Side-chain replacements in a minibinder against a stress-response A/B barrel protein

The binder covers a surface made of a lysine- and proline-bearing loop, a neighbouring helix with its flanking loops, and the hydrophobic N-terminal helix. The target is a stress-response A/B barrel domain-containing protein from Gammaproteobacteria, and the binder has 67 residues and two main helices. All structures and binding effects here come from computation, not measurement.

Target: MKLAKPLSLLMILAALSSAAGAKEQATDPSEQRKAHHVVIIWLKQHGDENARRQYIEGTKRLAKLPGVLAYNIGTPTAVKRKHGSHSLDGSYDIAISSTFENQQALENYLNHPVHDQVLKEVLKPLVEKYKAYDFIE

Starting binder: QMTFREFNRFMSEFFAMLRRAQERVRSGPGMSEEERRRLEELLRRLYDEGMEEFDLYYDYYRRQEQQ

A model of the two together, with the target as the first chain:
Amino acid sequence: MKLAKPLSLLMILAALSSAAGAKEQATDPSEQRKAHHVVIIWLKQHGDENARRQYIEGTKRLAKLPGVLAYNIGTPTAVKRKHGSHSLDGSYDIAISSTFENQQALENYLNHPVHDQVLKEVLKPLVEKYKAYDFIE
Amino acid sequence: QMTFREFNRFMSEFFAMLRRAQERVRSGPGMSEEERRRLEELLRRLYDEGMEEFDLYYDYYRRQEQQ
């Protein structure tokens, strides 16, 4: 049986893992905590179901970029609150909740070339404004 | 051997290393245009191969995590 050499990158990654001590503790405990990236998006065509779908479909590859542990994207719910309804802001079109291994993984994601490409191709033509809320566990 | 989280983190760091290398090549002093072009092509190939490996093994490691 012949083993093709398409796995040379995997061996490089194993060597980098060993050299970096990736299975050992980080020097700063805060660097080990998961990071969360929450984005609230208002589309130029507010409330438009086709525009909402176009955004969701156009950005779906972001969920599988390196560093992403979880990626959830959706639209406002129809759920009403009996009390405190004034605090429920349903004015947006799209909400994203994503989770990363740590703050470095979030930074790497934000700087990934595919992320830049998606922002240019999908966000720029469709989005009026957005707000991002990043936090650590 | 590797968990999904370890695989995912290492791939994230690999691409960060490539981005830093690309920035050094783009702005580095003392490099001819031919040398710059060759290094940019090498880094692009490593990026493409890295994404191929990531895509190839993503589902494998993800399924292992869910067991």
């Amino acid at each position: 049986m012949k083993l093709a050499k398409p796995l040379s990158l995997l061996m490089i990654l194993a060597a980098l893992s060993s050299a970096a001590g990736a299975k050992e503790q980080a020097t700063d405990p805060s660097e080990q905590r998961k990071a969360h990236h929450v984005v609230i998006i208002w589309l130029k065509q507010h409330g438009d179901e086709n525009a909402r779908r176009q955004y969701i479909e156009g950005t779906k590859r972001l969920a599988k970029l390196p560093g992403v542990l979880a990626y959830n994207i959706g639209t406002p719910t129809a759920v009403k609150r009996k009390h405190g309804s004034h605090s429920l802001d349903g004015s947006y079109d799209i909400a994203i909740s994503s989770t990363f291994e740590n703050q470095q993984a979030l930074e790497n994601y934000l700087n990934h070339p595919v992320h830049d490409q998606v922002l240019k191709e999908v966000l720029k033509p469709l989005v009026e404004k957005y707000k991002a809320y990043d936090f650590i566990e | 051997q590797m968990t999904f989280r370890e695989f995912n983190r290492f791939m994230s760091e690999f691409f960060a290393m490539l981005r830093r290398a690309q920035e050094r090549v783009r702005s580095g002093p003392g490099m001819s245009e031919e040398e710059r072009r060759r290094l940019e092509e090498l880094l692009r190939r490593l990026y493409d191969e890295g994404m191929e490996e990531f895509d190839l093994y993503y589902d494998y490691y993800r399924r292992q995590e869910q067991q």

Each variant is built on the running best and compared with it. Residues belong to the binder unless marked as the target's.

Variant 1. The complex bearing Ala16Gly, Leu39Gln and Tyr47Gln is predicted to be much tighter than the starting one. In helix 1, Gly16 only grazes target Asn108, against which alanine packed. In helix 2, Gln47 keeps tyrosine's contact with target Pro113 but loses target His112, while position 39 makes no steady contact. Smaller side chains may allow better seating as the binder shifts, but no single replacement can be credited. All three are carried forward.

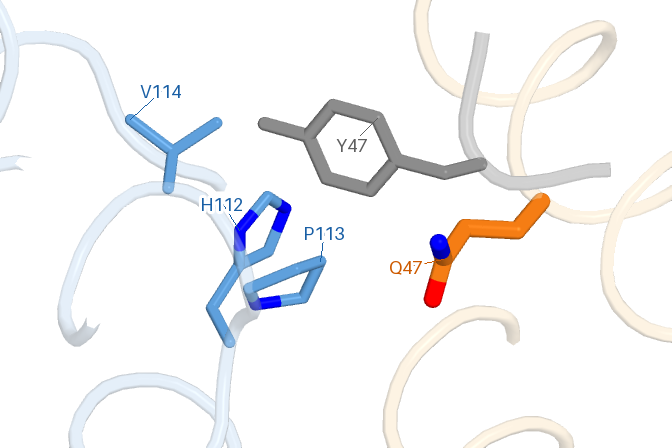
Tyr47Gln beside target His112, Pro113 and Val114, with the old side chain gray, the new one orange and target residues blue. Only one of the repeated predictions is pictured each time, with dashes for its possible hydrogen bonds; some don't hold up in repeat predictions, and the text doesn't count them.

Variant 2. Gly16Phe, Leu43Gln and Tyr57Glu together seem to hurt predicted binding severely. No reliable binding arrangement emerges. Gly16 lay near target Asn108, Tyr57 brushed target Ala4, and Leu43 had no steady contact. A phenyl ring may crowd position 16, though either other replacement could be responsible.

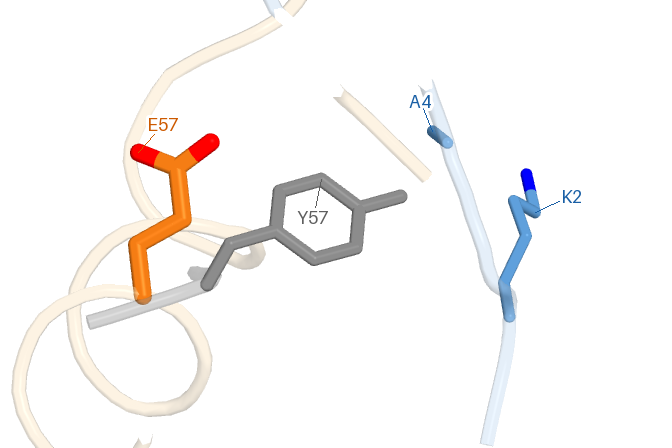
Tyr57Glu near target Lys2 and Ala4, with the variant laid onto the earlier design's pose.

Variant 3. Asn8Gln appears to impair predicted binding greatly. Asn8, in helix 1, hydrogen-bonds to the backbone of target Gly67 and Val68; with glutamine, the binder cannot be placed confidently. The extra methylene probably carries the amide out of register with the loop.

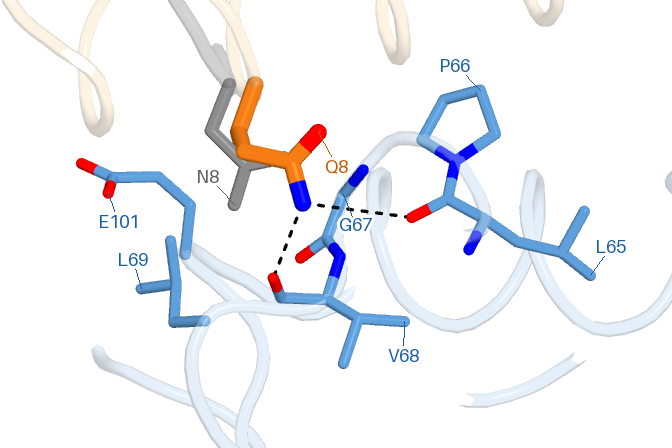
Asn8Gln beside target residues Leu65 to Leu69 and Glu101.

Variant 4. With Asn8His and Arg19Leu, the modelled complex is likely much looser. Its arrangement is again uncertain. Arg19 only brushed target Asn111, so suspicion falls on position 8, where an imidazole ring may also fail to reproduce asparagine's hydrogen bonds.

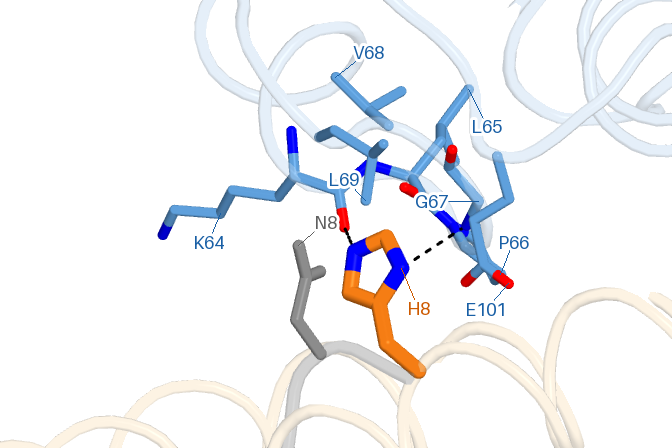
Asn8His beside target residues Lys64 to Leu69 and Glu101.

Variant 5. Gln47His seems to hurt predicted binding. Both side chains pack against target Pro113, and the shifted binder even gains contacts elsewhere, so the contacts do not explain the decline. Glutamine stays.

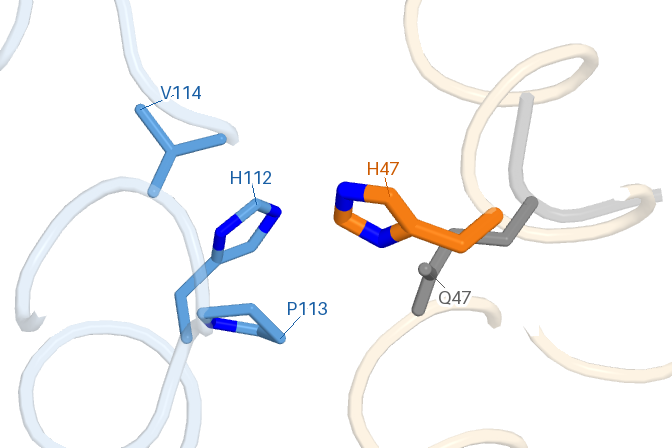
Gln47His beside target His112, Pro113 and Val114.

Variant 6. Asp59Glu appears to have no effect on predicted binding. Either acid in helix 2 forms a salt bridge with target Lys64, whose flexible side chain plausibly accommodates the added length. Aspartate is retained.

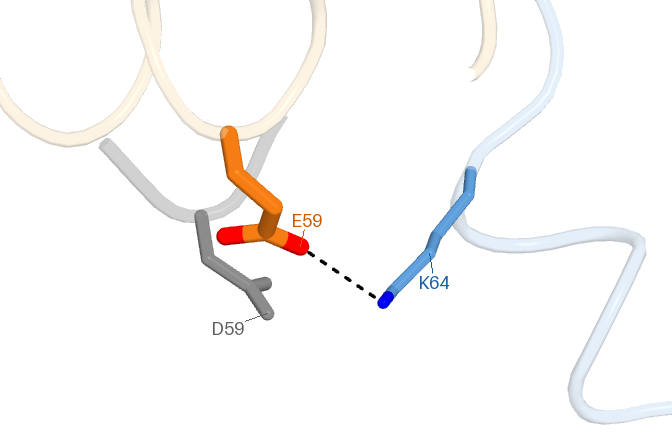
Asp59Glu beside target Lys64.

Variant 7. The complex bearing Phe54Tyr is predicted to be about as tight as the running best. This helix 2 ring still packs on target Lys64, Leu65 and Pro66, and tyrosine adds a hydrogen bond to the backbone of that lysine. The Asp59 salt bridge is lost as the binder shifts, perhaps offsetting the gain. Phenylalanine stays.

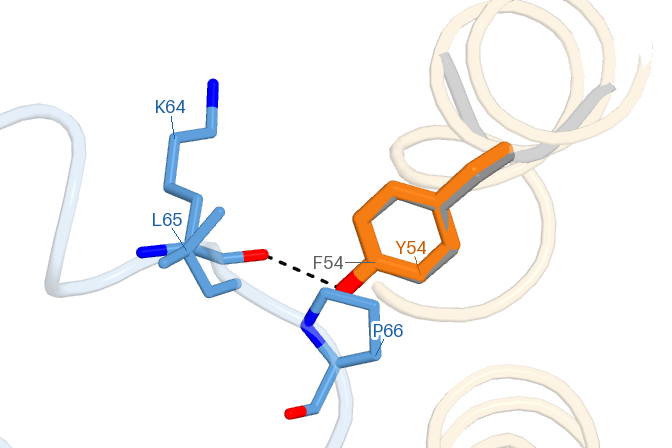
Phe54Tyr beside target Lys64, Leu65 and Pro66, with the old binder laid onto the new pose.

Variant 8. Phe7Leu and Phe15Leu seem to hurt modelled binding badly. No dependable complex results. In helix 1, Phe15 packed against target Pro66 and His112, surfaces well suited to an aromatic face. Phe7 had no steady target contact but may support the binder's fold, so either loss could matter.

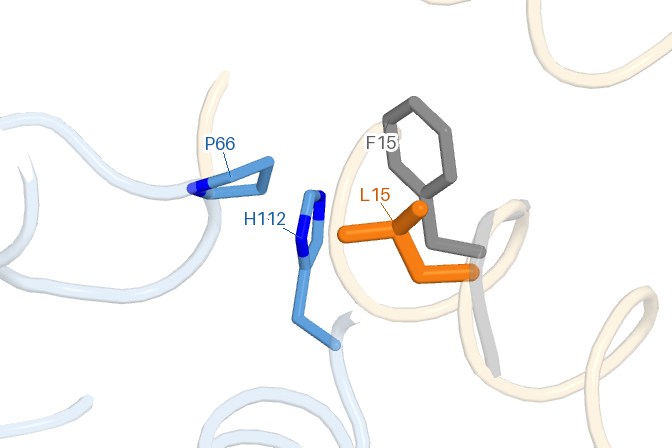
Phe15Leu near target Pro66 and His112, with the variant laid onto the earlier design's pose.

Variant 9. Gly16Asn, Leu46Val and Phe54Ile appear to impair predicted binding greatly. The binder's placement becomes uncertain. Isoleucine may cover target Lys64 to Pro66 less well than a ring, and asparagine adds bulk near target Asn108. Leu46 had no steady contact, and the three effects cannot be separated.

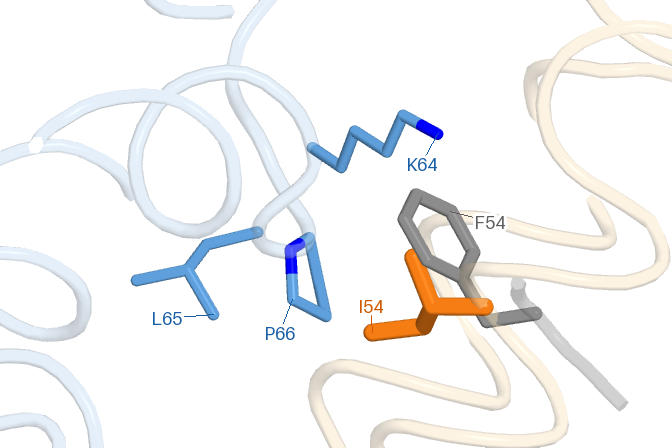
Phe54Ile beside target Lys64, Leu65 and Pro66.

Variant 10. With Glu53Gly, the computed complex is likely no different in strength. Glu53, in helix 2, only skimmed target Lys5, and glycine skims target Leu9 after a shift, suggesting a peripheral position. Glutamate is retained.

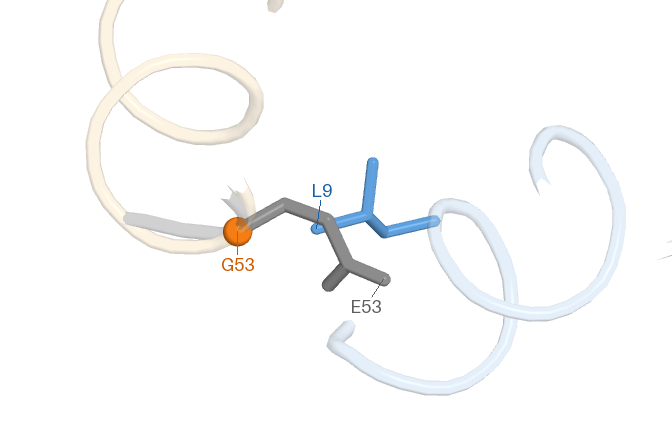
Glu53Gly near target Leu9, with the old binder laid onto the new pose.

Variant 11. Glu13Asn seems to help predicted binding. Glutamate in helix 1 lightly touched target Asn108; asparagine lightly touches both that residue and target Gln104. Asn8 also gains a hydrogen bond to target Glu101. Removing a negative charge from this neighbourhood may favor closer seating. Asn13 is carried forward.

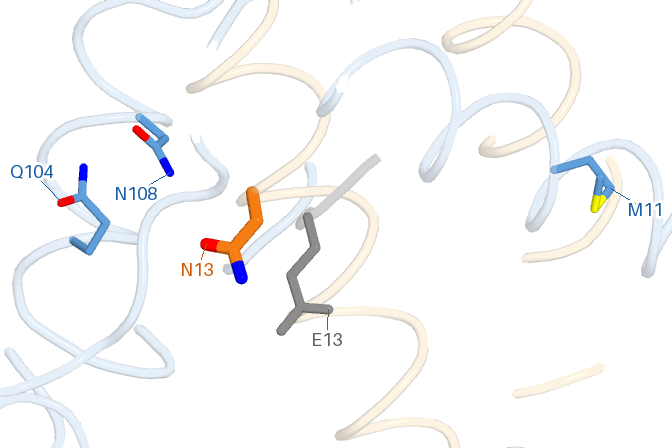
Glu13Asn near target Met11, Gln104 and Asn108.

Variant 12. Leu46Tyr appears to improve predicted binding. Leucine in helix 2 hardly reached target Leu16, whereas tyrosine packs on target Ile12 and Leu16. Phe14 gains contact with target Leu9, although Met51 leaves target His112. The larger ring probably covers more of the hydrophobic N-terminal helix. Tyr46 is carried forward.

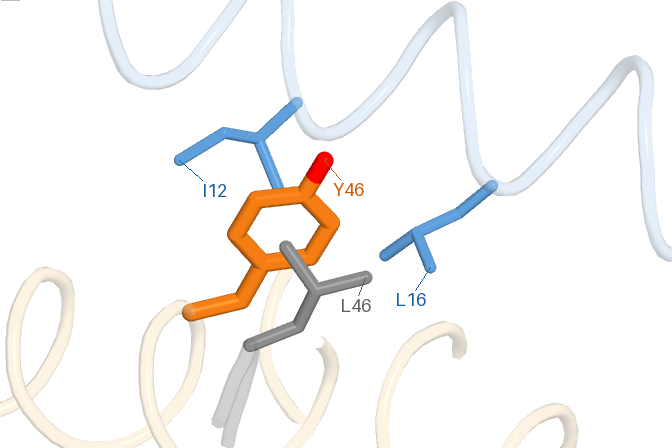
Leu46Tyr beside target Ile12 and Leu16.

Variant 13. The complex bearing Phe14Arg and Tyr57Met is predicted to be much looser. Phe14 packed on target Leu9 and Ile12, but arginine only grazes target Leu10 and Leu13, a poor setting for a charge. Tyr57 had come to pack on target Leu3 and hydrogen-bond to the backbone of target Lys2 and Ala4; methionine makes no steady contact. The Asn8 bond to target Glu101 also disappears. Either replacement could drive the decline.

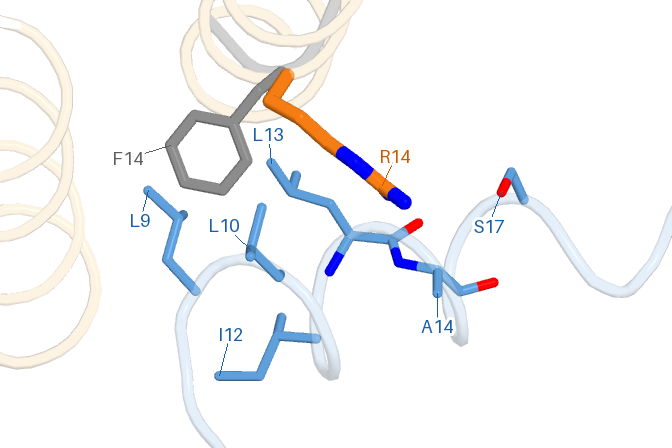
Phe14Arg beside target Leu9, Leu10, Ile12 and Leu13.

Variant 14. Arg19Tyr and Gly28Ala seem to help predicted binding. By now Arg19, in helix 1, hydrogen-bonds to the backbone of target Asn111 and forms a salt bridge with target Asp116. Tyrosine keeps only the packing on target Asn111, and loop position 28 has no steady contact either way. The contacts do not account for the gain, and neither replacement is isolated. Both are carried forward.

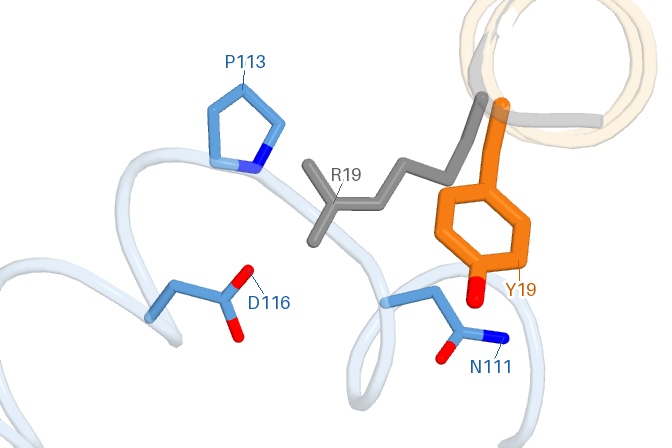
Arg19Tyr beside target Asn111, Pro113 and Asp116.

Variant 15. Arg24Glu appears to leave predicted binding essentially unchanged. Arginine, late in helix 1, only brushed target Leu16 and Ala20, and glutamate makes no steady contact. Charge probably matters little at this edge. Arginine stays.

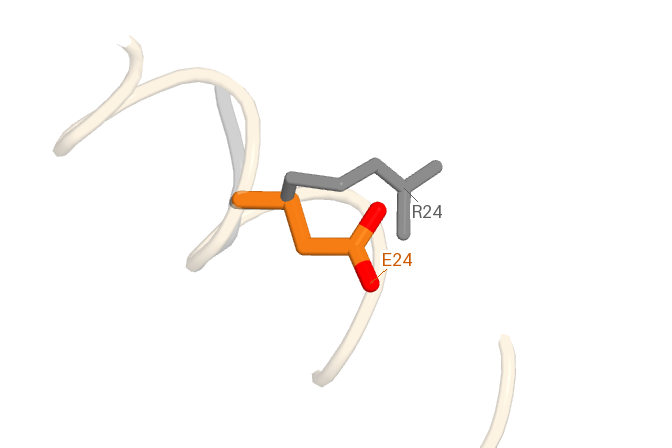
Arg24Glu, with the old binder laid onto the new pose and no target residue close enough to be drawn.

Variant 16. With Phe4Leu, the modelled complex is likely much looser. Phenylalanine, early in helix 1, just touched target Val68, and leucine loses even that. Arg5 also loses its packing on target Leu69 and Glu101, and Asn8 its hydrogen bond to the latter. The ring may hold these neighbours in position. Phenylalanine is retained.

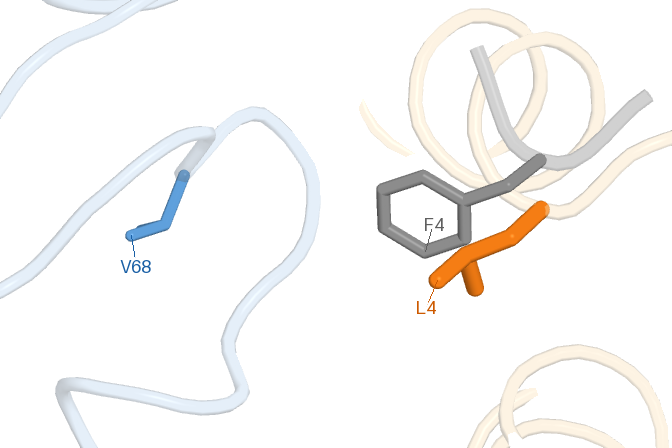
Phe4Leu near target Val68.

The best design overall is variant 14, which carries Glu13Asn, Ala16Gly, Arg19Tyr, Gly28Ala, Leu39Gln, Leu46Tyr and Tyr47Gln. It is predicted to bind far better than the starting binder, with a confidently modelled interface.

Final binder: QMTFREFNRFMSNFFGMLYRAQERVRSAPGMSEEERRRQEELLRRYQDEGMEEFDLYYDYYRRQEQQ

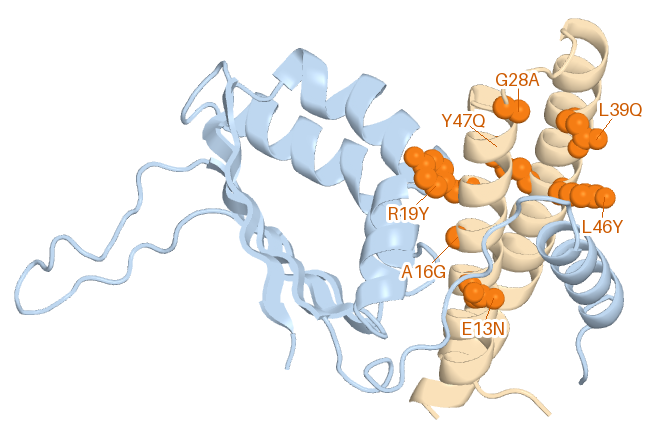
The final complex, with the target pale blue, the binder pale orange and side chains that differ from the start as orange spheres.

The predictions favor a binder anchored on the target loop from Lys64 to Leu69. Asparagine at position 8 hydrogen-bonds to its backbone, aromatic rings at 15 and 54 flank target Pro66, and either acid at 59 pairs with target Lys64. Arg5 and Arg9 form salt bridges with target Glu101, and Ser12 hydrogen-bonds to target Asn108, although these three were never varied.

Along the target surface from Gln104 to Pro113, the favored design has asparagine at 13, glycine at 16, tyrosine at 19 and glutamine at 47, the last three introduced only in combinations. Against the target's N-terminal region, it presents aromatic residues at 14, 46 and 57.

The predictions argue against lengthening Asn8, placing histidine at 47 or trimming Phe4 to leucine. Less certainly, since the replacements came in groups, they disfavor bulk at 16, charge at 14 and loss of the rings at 7, 15, 54 and 57.